This antibody Fv is designed against a YfiR family protein from Methylococcales.

Target sequence: MRLLSTFDRLKPRLIALILAIGLGLDTSAASTANSEQAITVAFLYNFLKFTEWPEGTITGDLMLCVTNSAVFGEELDAISGRLAQNKTVHIKHIELGENTRECQLLFLPREEKPVRVREWLKNTASTTTLTVSNMGEFLDMGGMIVLIDDNSRLQFEVNLERVKSSGLRLSAQLLKIARDVRGKQ

Starting design, VH and VL, each numbered sequentially from its first residue: VH: EVQLVESGGGLVKPGGSLRLSCAASGFTFSSYWMSWVRQTPEKRLEWVATINNDGSEKYFPDSVQGRFTISRDNAKNSLYLQMNSLRAEDTAVYYCARTVQSTFTTLLSSWGQGTTVTVSS VL: DIVMTQTPLSLSVTPGQPASISCKSSQSLLDLLGFYPVNWYLQKPGQSPQLLIYLATFRLSGVPDRFSGSGSGTDFTLKISRVEAEDVGVYYCLQSLQFPLTFGGGTKVEIK

Co-folded model of the target and the binder:
């Protein structure tokens, strides 16, 4: 007897399974977290608007890459196709092991396992990809921007040394409203 | 899944007091800001109060400042509005609303069904 | 306090036709990040208000794409490209740039 999903775990889809019935309700689960995810999407759009990538590294539109950890339901539709810096924003769902060089921004949700987040950061360390997560320890792991919930106020913090070391620049306007900036002059 | 149920409304004379309650379920109550909004008989919406997640920040418009108090009990998943020195213009349907606070905006994302307060002689 | 002036007070719309609702603020609502924190709500008959649009132009997940928000500065608009019977109710704008939060006076939308 196999309890692949045992339900819980669902990992694959929790999770996965019962996809037939759970599928009818996937939108419901996303709706329950809907307003926090909606604001997270607005933050991601802002980071695309206020980040400068090295000259010649953007060959087309802006690619916002998210992992398949199913954090966002339809909330990303709010910014897909919008302009940032006169370039169209495109959403790409990406799996560990795929090439991240096309990604201007990689979002790693807190639902990712820390060991996988470290692997993503290792894979992007020599690239010009802006790394963003809502995992609380993200900056300590070598990430660039962490979305935080401080006293239930959604804010963000920046590791400016990591941003600069990748050849990226963040506008002074964005840095002024960050809750904290590590490596500030 | 988010449910907000207001109670404690009723008829009260001018100068009286009333305490409204809002019972929350379907979400982690202590992780959200909460607000009260009222709707007058003329169908105007007026913001009445906002409280952060642990009760350390509270906000009110001038029209109720000093007369109304907002509080919460996170162990009971409950929000309260204490209304003192009530006036006829406080007559309204009172809604509680789950509030998502961020750097950009205050979102009143989910609303209860309301409880009616009537202030009349 | 920021005053939100909403027009018209009511609309009667033939089904399938567009509708447009205006909300004007007494001061610019531009925030430090270039967003306009204007939210739009619909209160259907007998129901509490429900959020449709946030940050002036962002449509909440699950809201039909016939609803769109636009505007800048002090002038904001909610458009319904093809009004349906389920869109009947009172629409409100809200500014959330600063406390006190302030609503527009409401626009009643009816089918004629």
């Amino acid at each position: 007897m196999r309890l692949l999903s045992t339900f819980d775990r669902l990992k694959p889809r929790l999770i996965a399974l019962i996809l037939a019935i759970g599928l009818g309700l996937d939108t419901s689960a996303a709706s329950t977290a809907n307003s926090e995810q909606a604001i997270t999407v607005a933050f991601l759009y802002n980071f695309l608007k206020f980040t400068e990538w090295p000259e010649g590294t953007i060959t087309g539109d802006l690619m916002l890459c998210v992992t398949n950890s199913a954090v966002f339901g339809e909330e990303l539709d709010a910014i897909s196709g919008r302009l940032a810096q006169n370039k169209t924003v495109h959403i790409k769902h990406i799996e560990l092991g795929e090439n991240t060089r096309e990604c201007q921004l990689l979002f790693l949700p807190r639902e990712e396992k820390p060991v996988r987040v470290r692997e993503w950061l290792k894979n992007t360390a020599s690239t010009t990809t802006l790394t963003v997560s809502n995992m609380g320890e993200f900056l300590d792991m070598g990430g660039m921007i962490v979305l935080i919930d401080d006293n239930s106020r959604l804010q963000f913090e920046v590791n400016l040394e990591r941003v600069k070391s990748s050849g990226l620049r963040l506008s002074a306007q964005l840095l002024k409203i960050a809750r904290d900036v590590r490596g500030k002059q | 899944e988010v449910q907000l149920v207001e109670s404690g409304g009723g008829l009260v004379k001018p100068g009286g007091s009333l305490r409204l309650s809002c019972a929350a379920s379907g979400f982690t109550f202590s992780s959200y800001w909460m607000s009260w909004v009222r709707q007058t008989p003329e169908k105007r919406l007026e913001w009445v109060a906002t409280i952060n997640n642990d009760g350390s920040e509270k906000y009110f418009p001038d029209s109720v400042q000093g007369r109304f108090t907002i509080s919460r009990d996170n162990a009971k998943n409950s929000l309260y509005l204490q209304m003192n020195s009530l006036r006829a213009e406080d007559t309204a349907v009172y809604y509680c609303a789950r509030t998502v606070q961020s750097t950009f905006t205050t979102l009143l994302s989910s609303w209860g069904q309301g409880t009616t307060v009537t202030v009349s002689s | 306090d920021i005053v939100m002036t909403q027009t018209p007070l009511s609309l009667s719309v033939t089904p399938g036709q567009p509708a447009s609702i205006s909300c004007k603020s007494s001061q610019s609502l531009l925030d430090l990040l270039g967003f306009y924190p204007v939210n739009w709500y619909l209160q259907k008959p007998g129901q509490s208000p429900q959020l449709l649009i946030y940050l002036a132009t962002f449509r909440l997940s699950g809201v039909p794409d016939r609803f769109s928000g636009s505007g800048s500065g002090t002038d904001f608009t909610l458009k319904i490209s093809r009004v349906e019977a389920e869109d009947v109710g009172v629409y409100y704008c809200l500014q959330s740039l600063q406390f006190p939060l302030t609503f527009g006076g409401g626009t009643k939308v009816e089918i004629k």

Nothing here is measured: every structure and every binding outcome below is the output of a computer model.

We begin with three edits to the starting design, which serves as the first baseline: VH Ser31→Ala + VL Thr57→Tyr + VL Ser61→Asn. Binding to the target after this set is predicted to be reduced, so the baseline stays as it is. In CDR-H1, residue 31 uses its backbone to hydrogen-bond target Ser152, and Ala31 does the same. In CDR-L2, Asn61 still rests against target Glu74 and Glu75, as Ser61 does. The clearer change is at VL 57. Thr57 bonds target Arg82 through both backbone and side chain, while Tyr57 keeps only the backbone bond and lays its ring against the arginine. Losing that side-chain bond may be part of the cost, but the pose also shifts and the three edits are not separated.

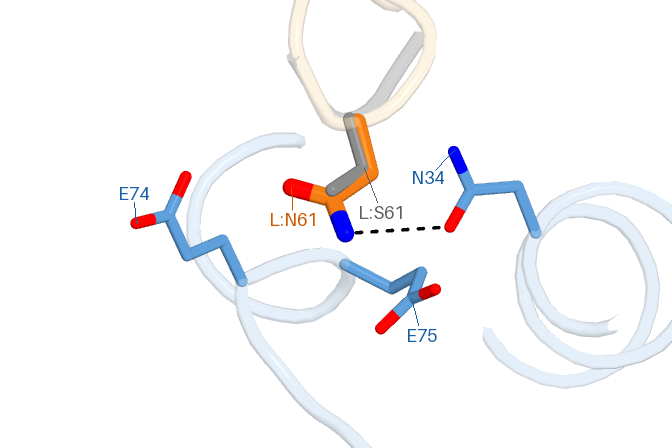
VL Ser61→Asn in close-up, with the old side chain in gray, the new one in orange and target Asn34, Glu74 and Glu75 in blue; the old binder is laid onto the new pose. Each close-up shows one of several predicted models, with close polar atoms joined by dashes; the text counts only contacts that most of the models share.

The next design carries VH Asn53→Leu + VH Thr103→Glu + VH Leu107→Phe + VL Leu32→Glu. It would seem from the model that this combination leaves affinity for the target far lower, and the baseline is kept. In the baseline, Asn53 (CDR-H2) touches target Asn151 and hydrogen-bonds Ser152; Thr103 (CDR-H3) bonds the backbone of Leu154 and packs against Ile177; Leu107 (CDR-H3) covers Ile39; and Leu32 (CDR-L1) meets Ile177 while its backbone bonds Gln173. The variant gives no reliable pose, so there are no new contacts to compare. One plausible problem is that two of the edits put a negative charge where the baseline sits against greasy Ile177.

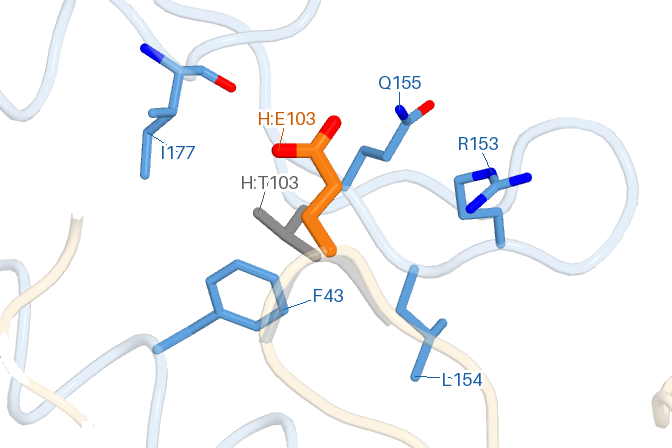
VH Thr103→Glu, with the variant laid onto the earlier design's pose and target Phe43, Arg153, Leu154, Gln155 and Ile177 drawn.

Now a single edit near the end of CDR-H3, VH Ser109→Asp. Affinity of the binder for the target, with the baseline as reference, is predicted to increase, and Asp109 is carried forward. Ser109 only grazes target Ser35, whereas Asp109 hydrogen-bonds it and packs against it. The likely reason is reach: aspartate is longer than serine and still polar, which suits a serine partner. The pose shifts as well, and VH Gln101 loses its packing on target Arg153, so the gain comes despite a contact lost elsewhere.

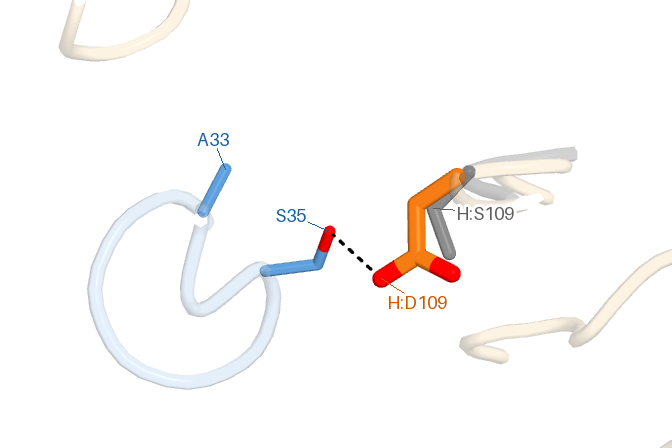
VH Ser109→Asp, shown with target Ala33 and Ser35.

On this new baseline we try VH Asn53→Gly + VH Asp109→Asn + VL Leu32→Val + VL Phe58→Tyr. With these edits, the binder may well bind the target less avidly, according to the prediction, and none is kept. Asn109 holds both of the contacts Asp109 makes with target Ser35. Val32 keeps the backbone bond to Gln173 but no longer packs on Ile177. Tyr58 (CDR-L2) stays in its pocket against Ala42, Ile79 and Arg82, exchanging Tyr45 for Ala78. Gly53 barely reaches target Asn151 and Ser152, and having no side chain there is a reasonable suspect. Nearby, VH Ser30 and Asp54 pick up new bonds to those same two target residues, evidently without making up the difference.

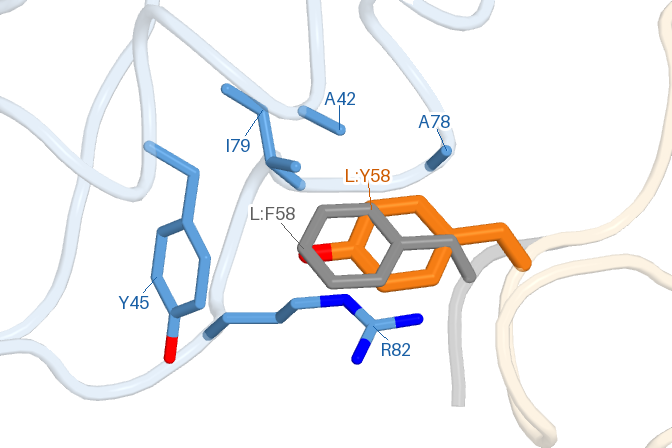
VL Phe58→Tyr, shown with target Ala42, Tyr45, Ala78, Ile79 and Arg82.

The following design combines VH Asp109→Ser + VL Leu30→Pro + VL Phe35→Leu + VL Val38→Ile. Under this variant, interaction with the target is predicted to be about unaffected, and the baseline stands. Ser109 keeps a hydrogen bond to target Ser35 but loses the packing. Leu35 (CDR-L1) still touches Asn46 but not Ala42. VL positions 30 and 38 have no steady contact with the target before or after. As the pose shifts, VH Phe104 gains Ile177 and VL Leu33 gains Phe50 and a backbone bond to Asn46, while VH Asn53 loses its packing on Asn151 and VL Leu32 its backbone bond to Gln173. Gains and losses may simply offset each other.

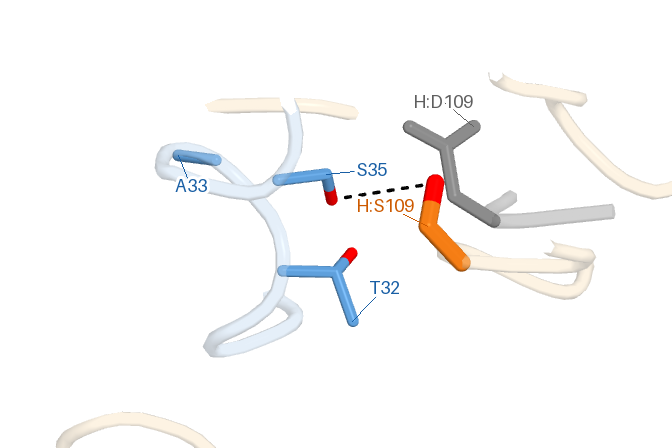
VH Asp109→Ser, shown with target Thr32, Ala33 and Ser35.

Another single edit, this time in CDR-L1: VL Gly34→Glu. With it, the binder is expected to bind more tightly, and Glu34 joins the baseline. Gly34, lacking a side chain, lies near target Lys49 and Gln173 without engaging either. Glu34 packs against Phe50, and the pose shifts. No salt bridge to Lys49 is modelled, but a negative charge in that lysine's neighbourhood is a plausible help.

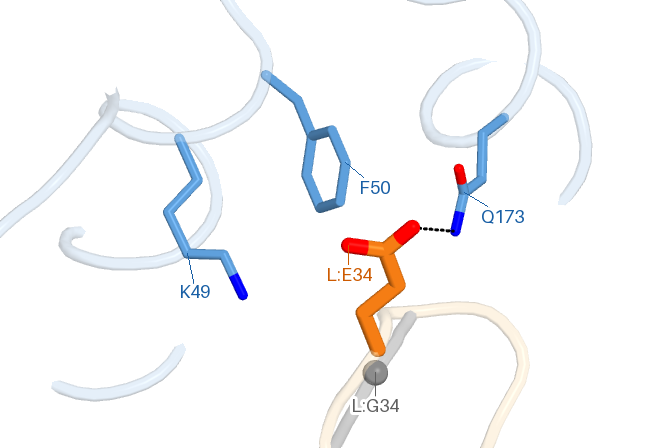
VL Gly34→Glu, shown with target Lys49, Phe50 and Gln173.

Next come VH Phe104→Leu + VH Leu108→Ile + VL Leu60→Phe. Binding to the target after these edits is predicted to be improved, and all three are carried forward. Leu104 (CDR-H3) still packs on target Ala42 and Phe43 but gives up Ile39, which VL Tyr54 now covers. VH 108 touches nothing on the target in either version. In CDR-L2, Leu60 sits against Ala33, while Phe60 sits against Ser35 and Ala38. The larger ring at VL 60 may account for some of the gain, though nothing here isolates it from its companions.

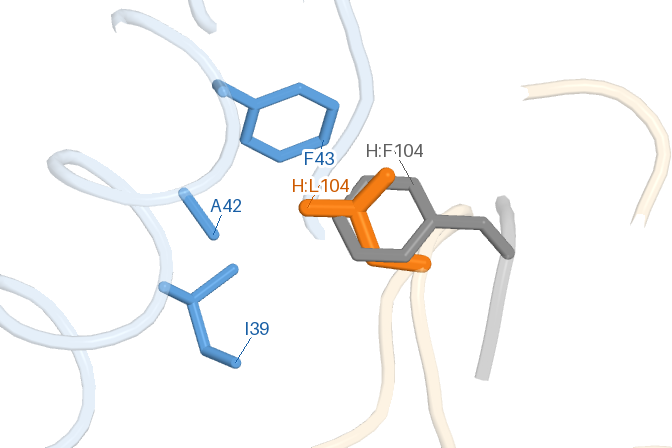
VH Phe104→Leu, shown with target Ile39, Ala42 and Phe43.

VL Phe35→Leu returns, now alone. It would seem, on the model's evidence, that this edit leaves affinity for the target about where it was, and Phe35 remains in the baseline. The phenylalanine packs on target Ala42, Tyr45 and Asn46; the smaller leucine keeps only Asn46. Meanwhile VL Leu33 gains packing on Phe50 and loses its backbone bond to Asn46. We may infer that an aromatic ring is not essential at VL 35.

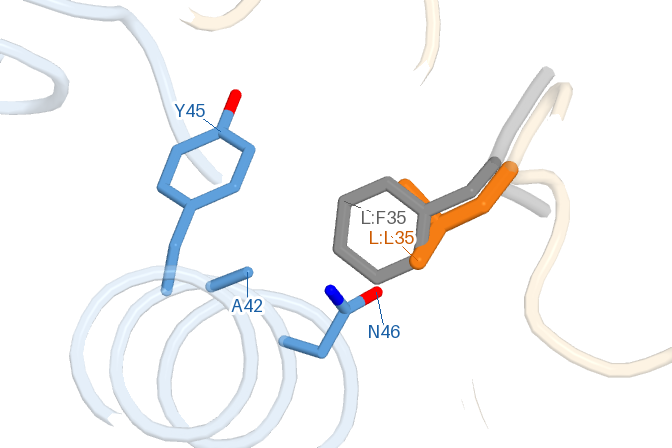
VL Phe35→Leu, shown with target Ala42, Tyr45 and Asn46.

The next set is VH Gln101→Glu + VL Leu32→His + VL Thr57→Ser + VL Ser96→Val. Affinity of the binder for the target, measured against the baseline, is predicted to increase, and all four edits are kept. Gln101 (CDR-H3) and Glu101 share a backbone-to-backbone bond with target Leu154, but Glu101 also packs on Arg153. His32 retains its predecessor's contacts with Gln173 and Ile177, Ser57 keeps both of the bonds to Arg82, and VL 96 (CDR-L3) has no steady target contact. The natural inference is that a negative charge suits the neighbourhood of Arg153, although four edits arrive together and several neighbouring contacts also rearrange.

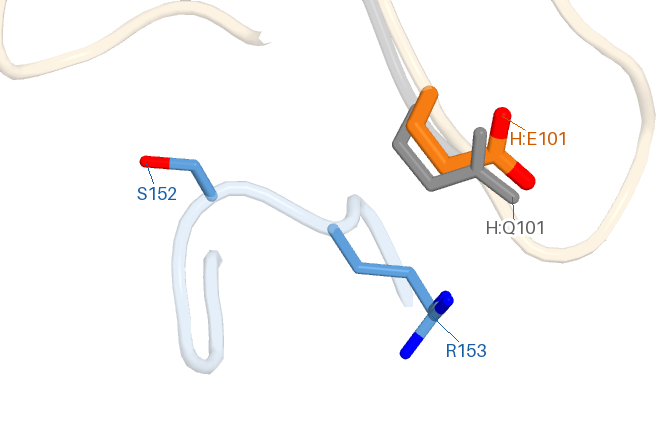
VH Gln101→Glu, shown with target Ser152 and Arg153.

Consider VH Asn52→His + VH Asn53→Arg + VL Glu34→Arg. With this trio, the binder may well bind the target far less avidly, the model predicts, and the baseline is unchanged. The heavy-chain contacts alone would not suggest this: His52 gains hydrogen bonds to target Asn151 and Ser152, and Arg53 forms a salt bridge with Asp149, though it drops the old bond to Ser152. On the light chain, Glu34 packs on Phe50 and hydrogen-bonds Gln173, and Arg34 loses both, merely skimming Lys49. Two positive charges close together are a plausible liability, but the edits are not tested apart.

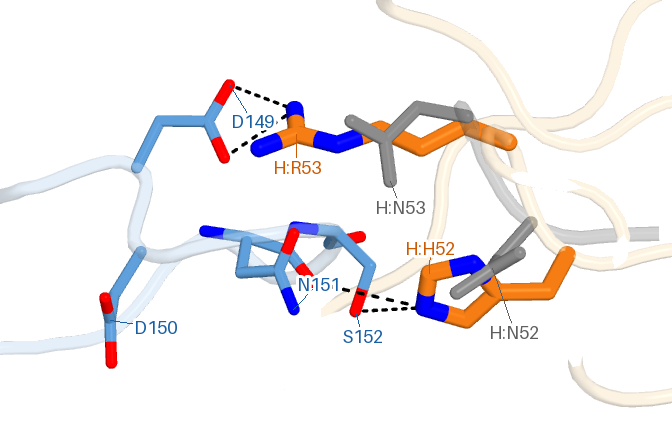
VH Asn53→Arg and VH Asn52→His, shown with target Asp149, Asp150, Asn151 and Ser152.

Two edits follow, VH Asn52→Leu + VL Tyr54→Ser. Under this variant, interaction with the target is predicted to be disfavoured, and neither edit is kept. VH 52 hardly meets target Asn151 with either residue. VL Tyr54, a framework residue beside CDR-L2, packs on Ala38 and bonds its backbone through the side chain, while Ser54 makes no steady contact. Serine is probably too short to do tyrosine's job. The pose also shifts, and VH Trp33 loses its contacts with Ser152, so the blame cannot be assigned cleanly.

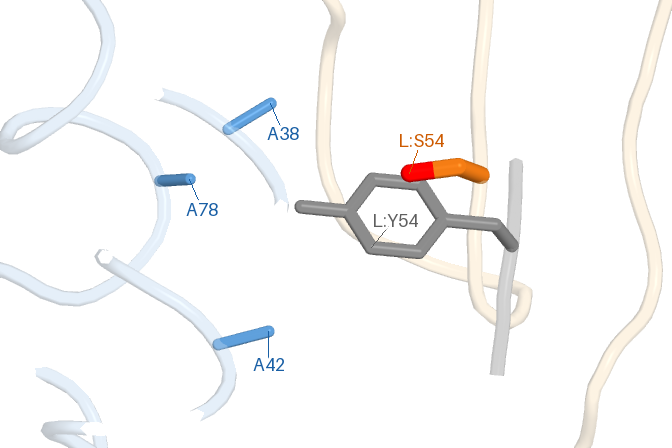
VL Tyr54→Ser, shown with target Ala38, Ala42 and Ala78.

Now VH Ser102→Glu + VH Leu104→Ile + VH Asp109→Ser + VL Tyr54→Phe. With these four, the binder is expected to bind much less tightly, and the baseline remains. Before the change, Ser102 (CDR-H3) nestles against target Ile39 and Leu154, Leu104 against Ala42 and Phe43, Asp109 bonds Ser35, and Tyr54 holds Ala38. The variant yields no trustworthy pose, so what replaces these contacts is unknown. A charged glutamate beside greasy Ile39 and Leu154 is one reasonable suspect.

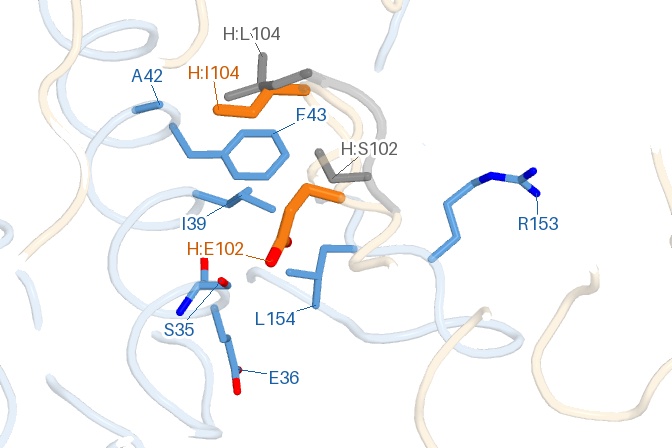
VH Ser102→Glu and VH Leu104→Ile, with the variant laid onto the earlier design's pose and target Ser35, Glu36, Ile39, Ala42, Phe43, Arg153 and Leu154 drawn.

The next design has VH Asn53→Asp + VH Ser56→Asp + VL Phe35→His. Binding to the target after these edits is predicted to be reduced, and the baseline holds. Asp53 reproduces all of Asn53's contacts with target Asn151 and Ser152. Asp56 (CDR-H2) loses a faint touch on Asn151. His35 gives up packing on Tyr45 and Asn46 for a hydrogen bond to Asn46. The pose shifts, but these contacts do not clearly explain the drop.

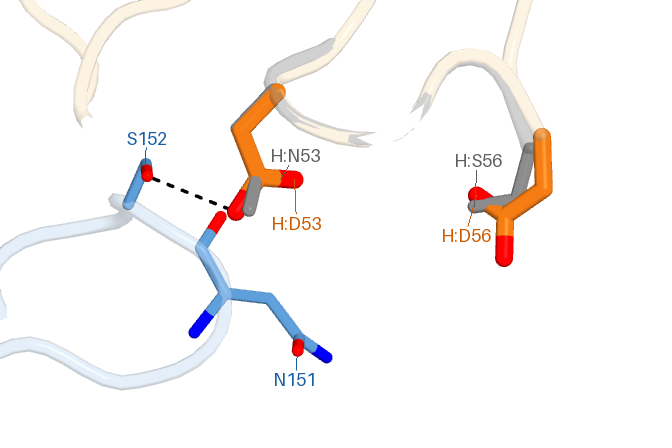
VH Asn53→Asp and VH Ser56→Asp, with the old binder laid onto the new pose and target Asn151 and Ser152 drawn.

Four heavy-chain edits come next: VH Phe27→Trp + VH Ser31→Ile + VH Tyr32→Leu + VH Leu104→His. It would seem, again as a prediction, that they leave affinity for the target lower, and none is adopted. In CDR-H1, Trp27 packs on target Thr32, which Phe27 only grazes; Ile31 keeps the backbone bond to Ser152; and Leu32 has as little contact as Tyr32. His104 loses Ala42 but holds Phe43, and it adds Asn46, with a hydrogen bond, and Phe156. On paper that is a richer set of contacts, so the contacts do not account for the result.

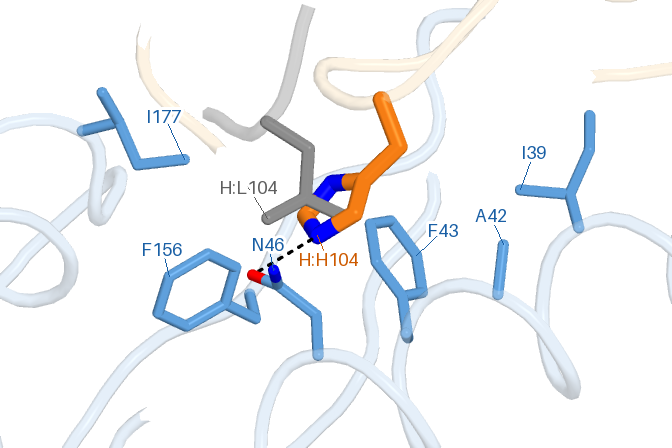
VH Leu104→His, shown with target Ile39, Ala42, Phe43, Asn46, Phe156 and Ile177.

Finally, two CDR-L1 edits, VL His32→Gln + VL Phe35→Asn. Affinity of the binder for the target, relative to the baseline, is predicted to increase, and both edits are carried forward. Gln32 keeps the backbone bond to target Gln173 but no longer packs on Ile177. Asn35 replaces Phe35's packing on Tyr45 and Asn46 with hydrogen bonds to Asn46 and Lys49. A small polar side chain plausibly suits these polar partners, though the pose shifts and the two edits are not separated.

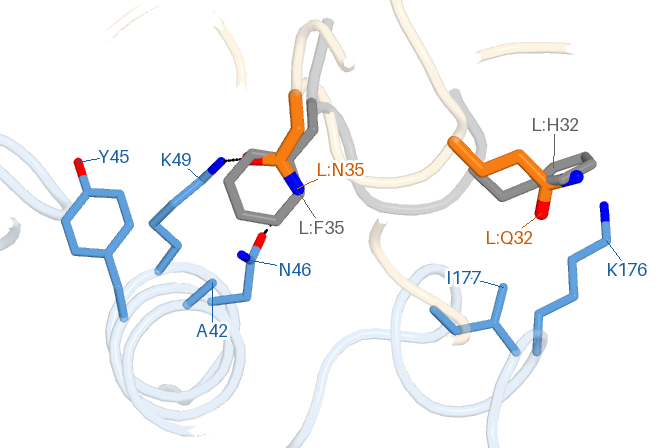
VL Phe35→Asn and VL His32→Gln, shown with target Ala42, Tyr45, Asn46, Lys49, Lys176 and Ile177.

That last design is the overall best, and it is predicted to bind far better than the starting one.

Final design, VH and VL: VH: EVQLVESGGGLVKPGGSLRLSCAASGFTFSSYWMSWVRQTPEKRLEWVATINNDGSEKYFPDSVQGRFTISRDNAKNSLYLQMNSLRAEDTAVYYCARTVESTLTTLIDSWGQGTTVTVSS VL: DIVMTQTPLSLSVTPGQPASISCKSSQSLLDQLENYPVNWYLQKPGQSPQLLIYLASFRFSGVPDRFSGSGSGTDFTLKISRVEAEDVGVYYCLQVLQFPLTFGGGTKVEIK

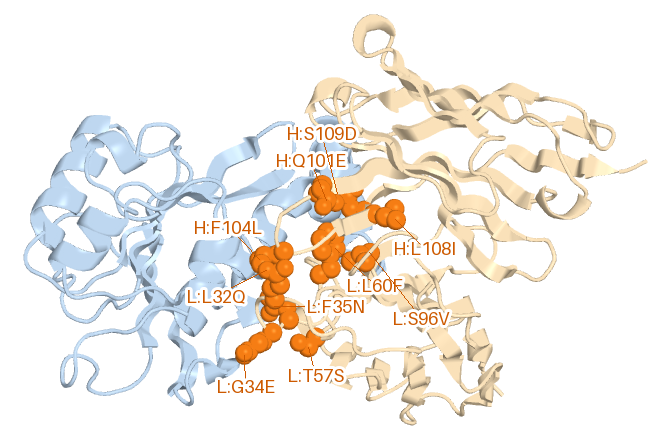
The whole final complex, with the target in pale blue, the binder in pale orange and the side chains that differ from the start as orange spheres.

What does this target want from a binder, as far as the predictions go? Along target residues 151 to 154, they favor VH Trp33, Asn53 and Glu57, with an acid at VH 101 facing Arg153. Every replacement tried at VH 53 belongs to a weaker design, though always in company. Against the greasy helix surface around Ile39, Ala42 and Phe43, they favor a small residue at VH 102 and leucine at VH 104. Glutamate at VH 102 or 103 appears only in designs that fare far worse, so charge there looks risky. At VH 109, aspartate beats serine when tested alone, yet a return to serine among other edits once costs nothing, so the preference is modest.

On the light chain, keep Tyr54, whose replacements appear only in weaker designs, and a small hydroxyl residue at VL 57 to bond Arg82. Phe58 fills its pocket well, and Phe60 arrives with a gain. Near Lys49, glutamate at VL 34 helps on its own, while arginine there belongs to a much weaker design. VL 35 tolerates leucine and seems to welcome asparagine; histidine appears only in a weaker set. VL 32 accepts glutamine, while glutamate is best avoided. Most of these lessons rest on edits made together, so treat them as leads to test one at a time.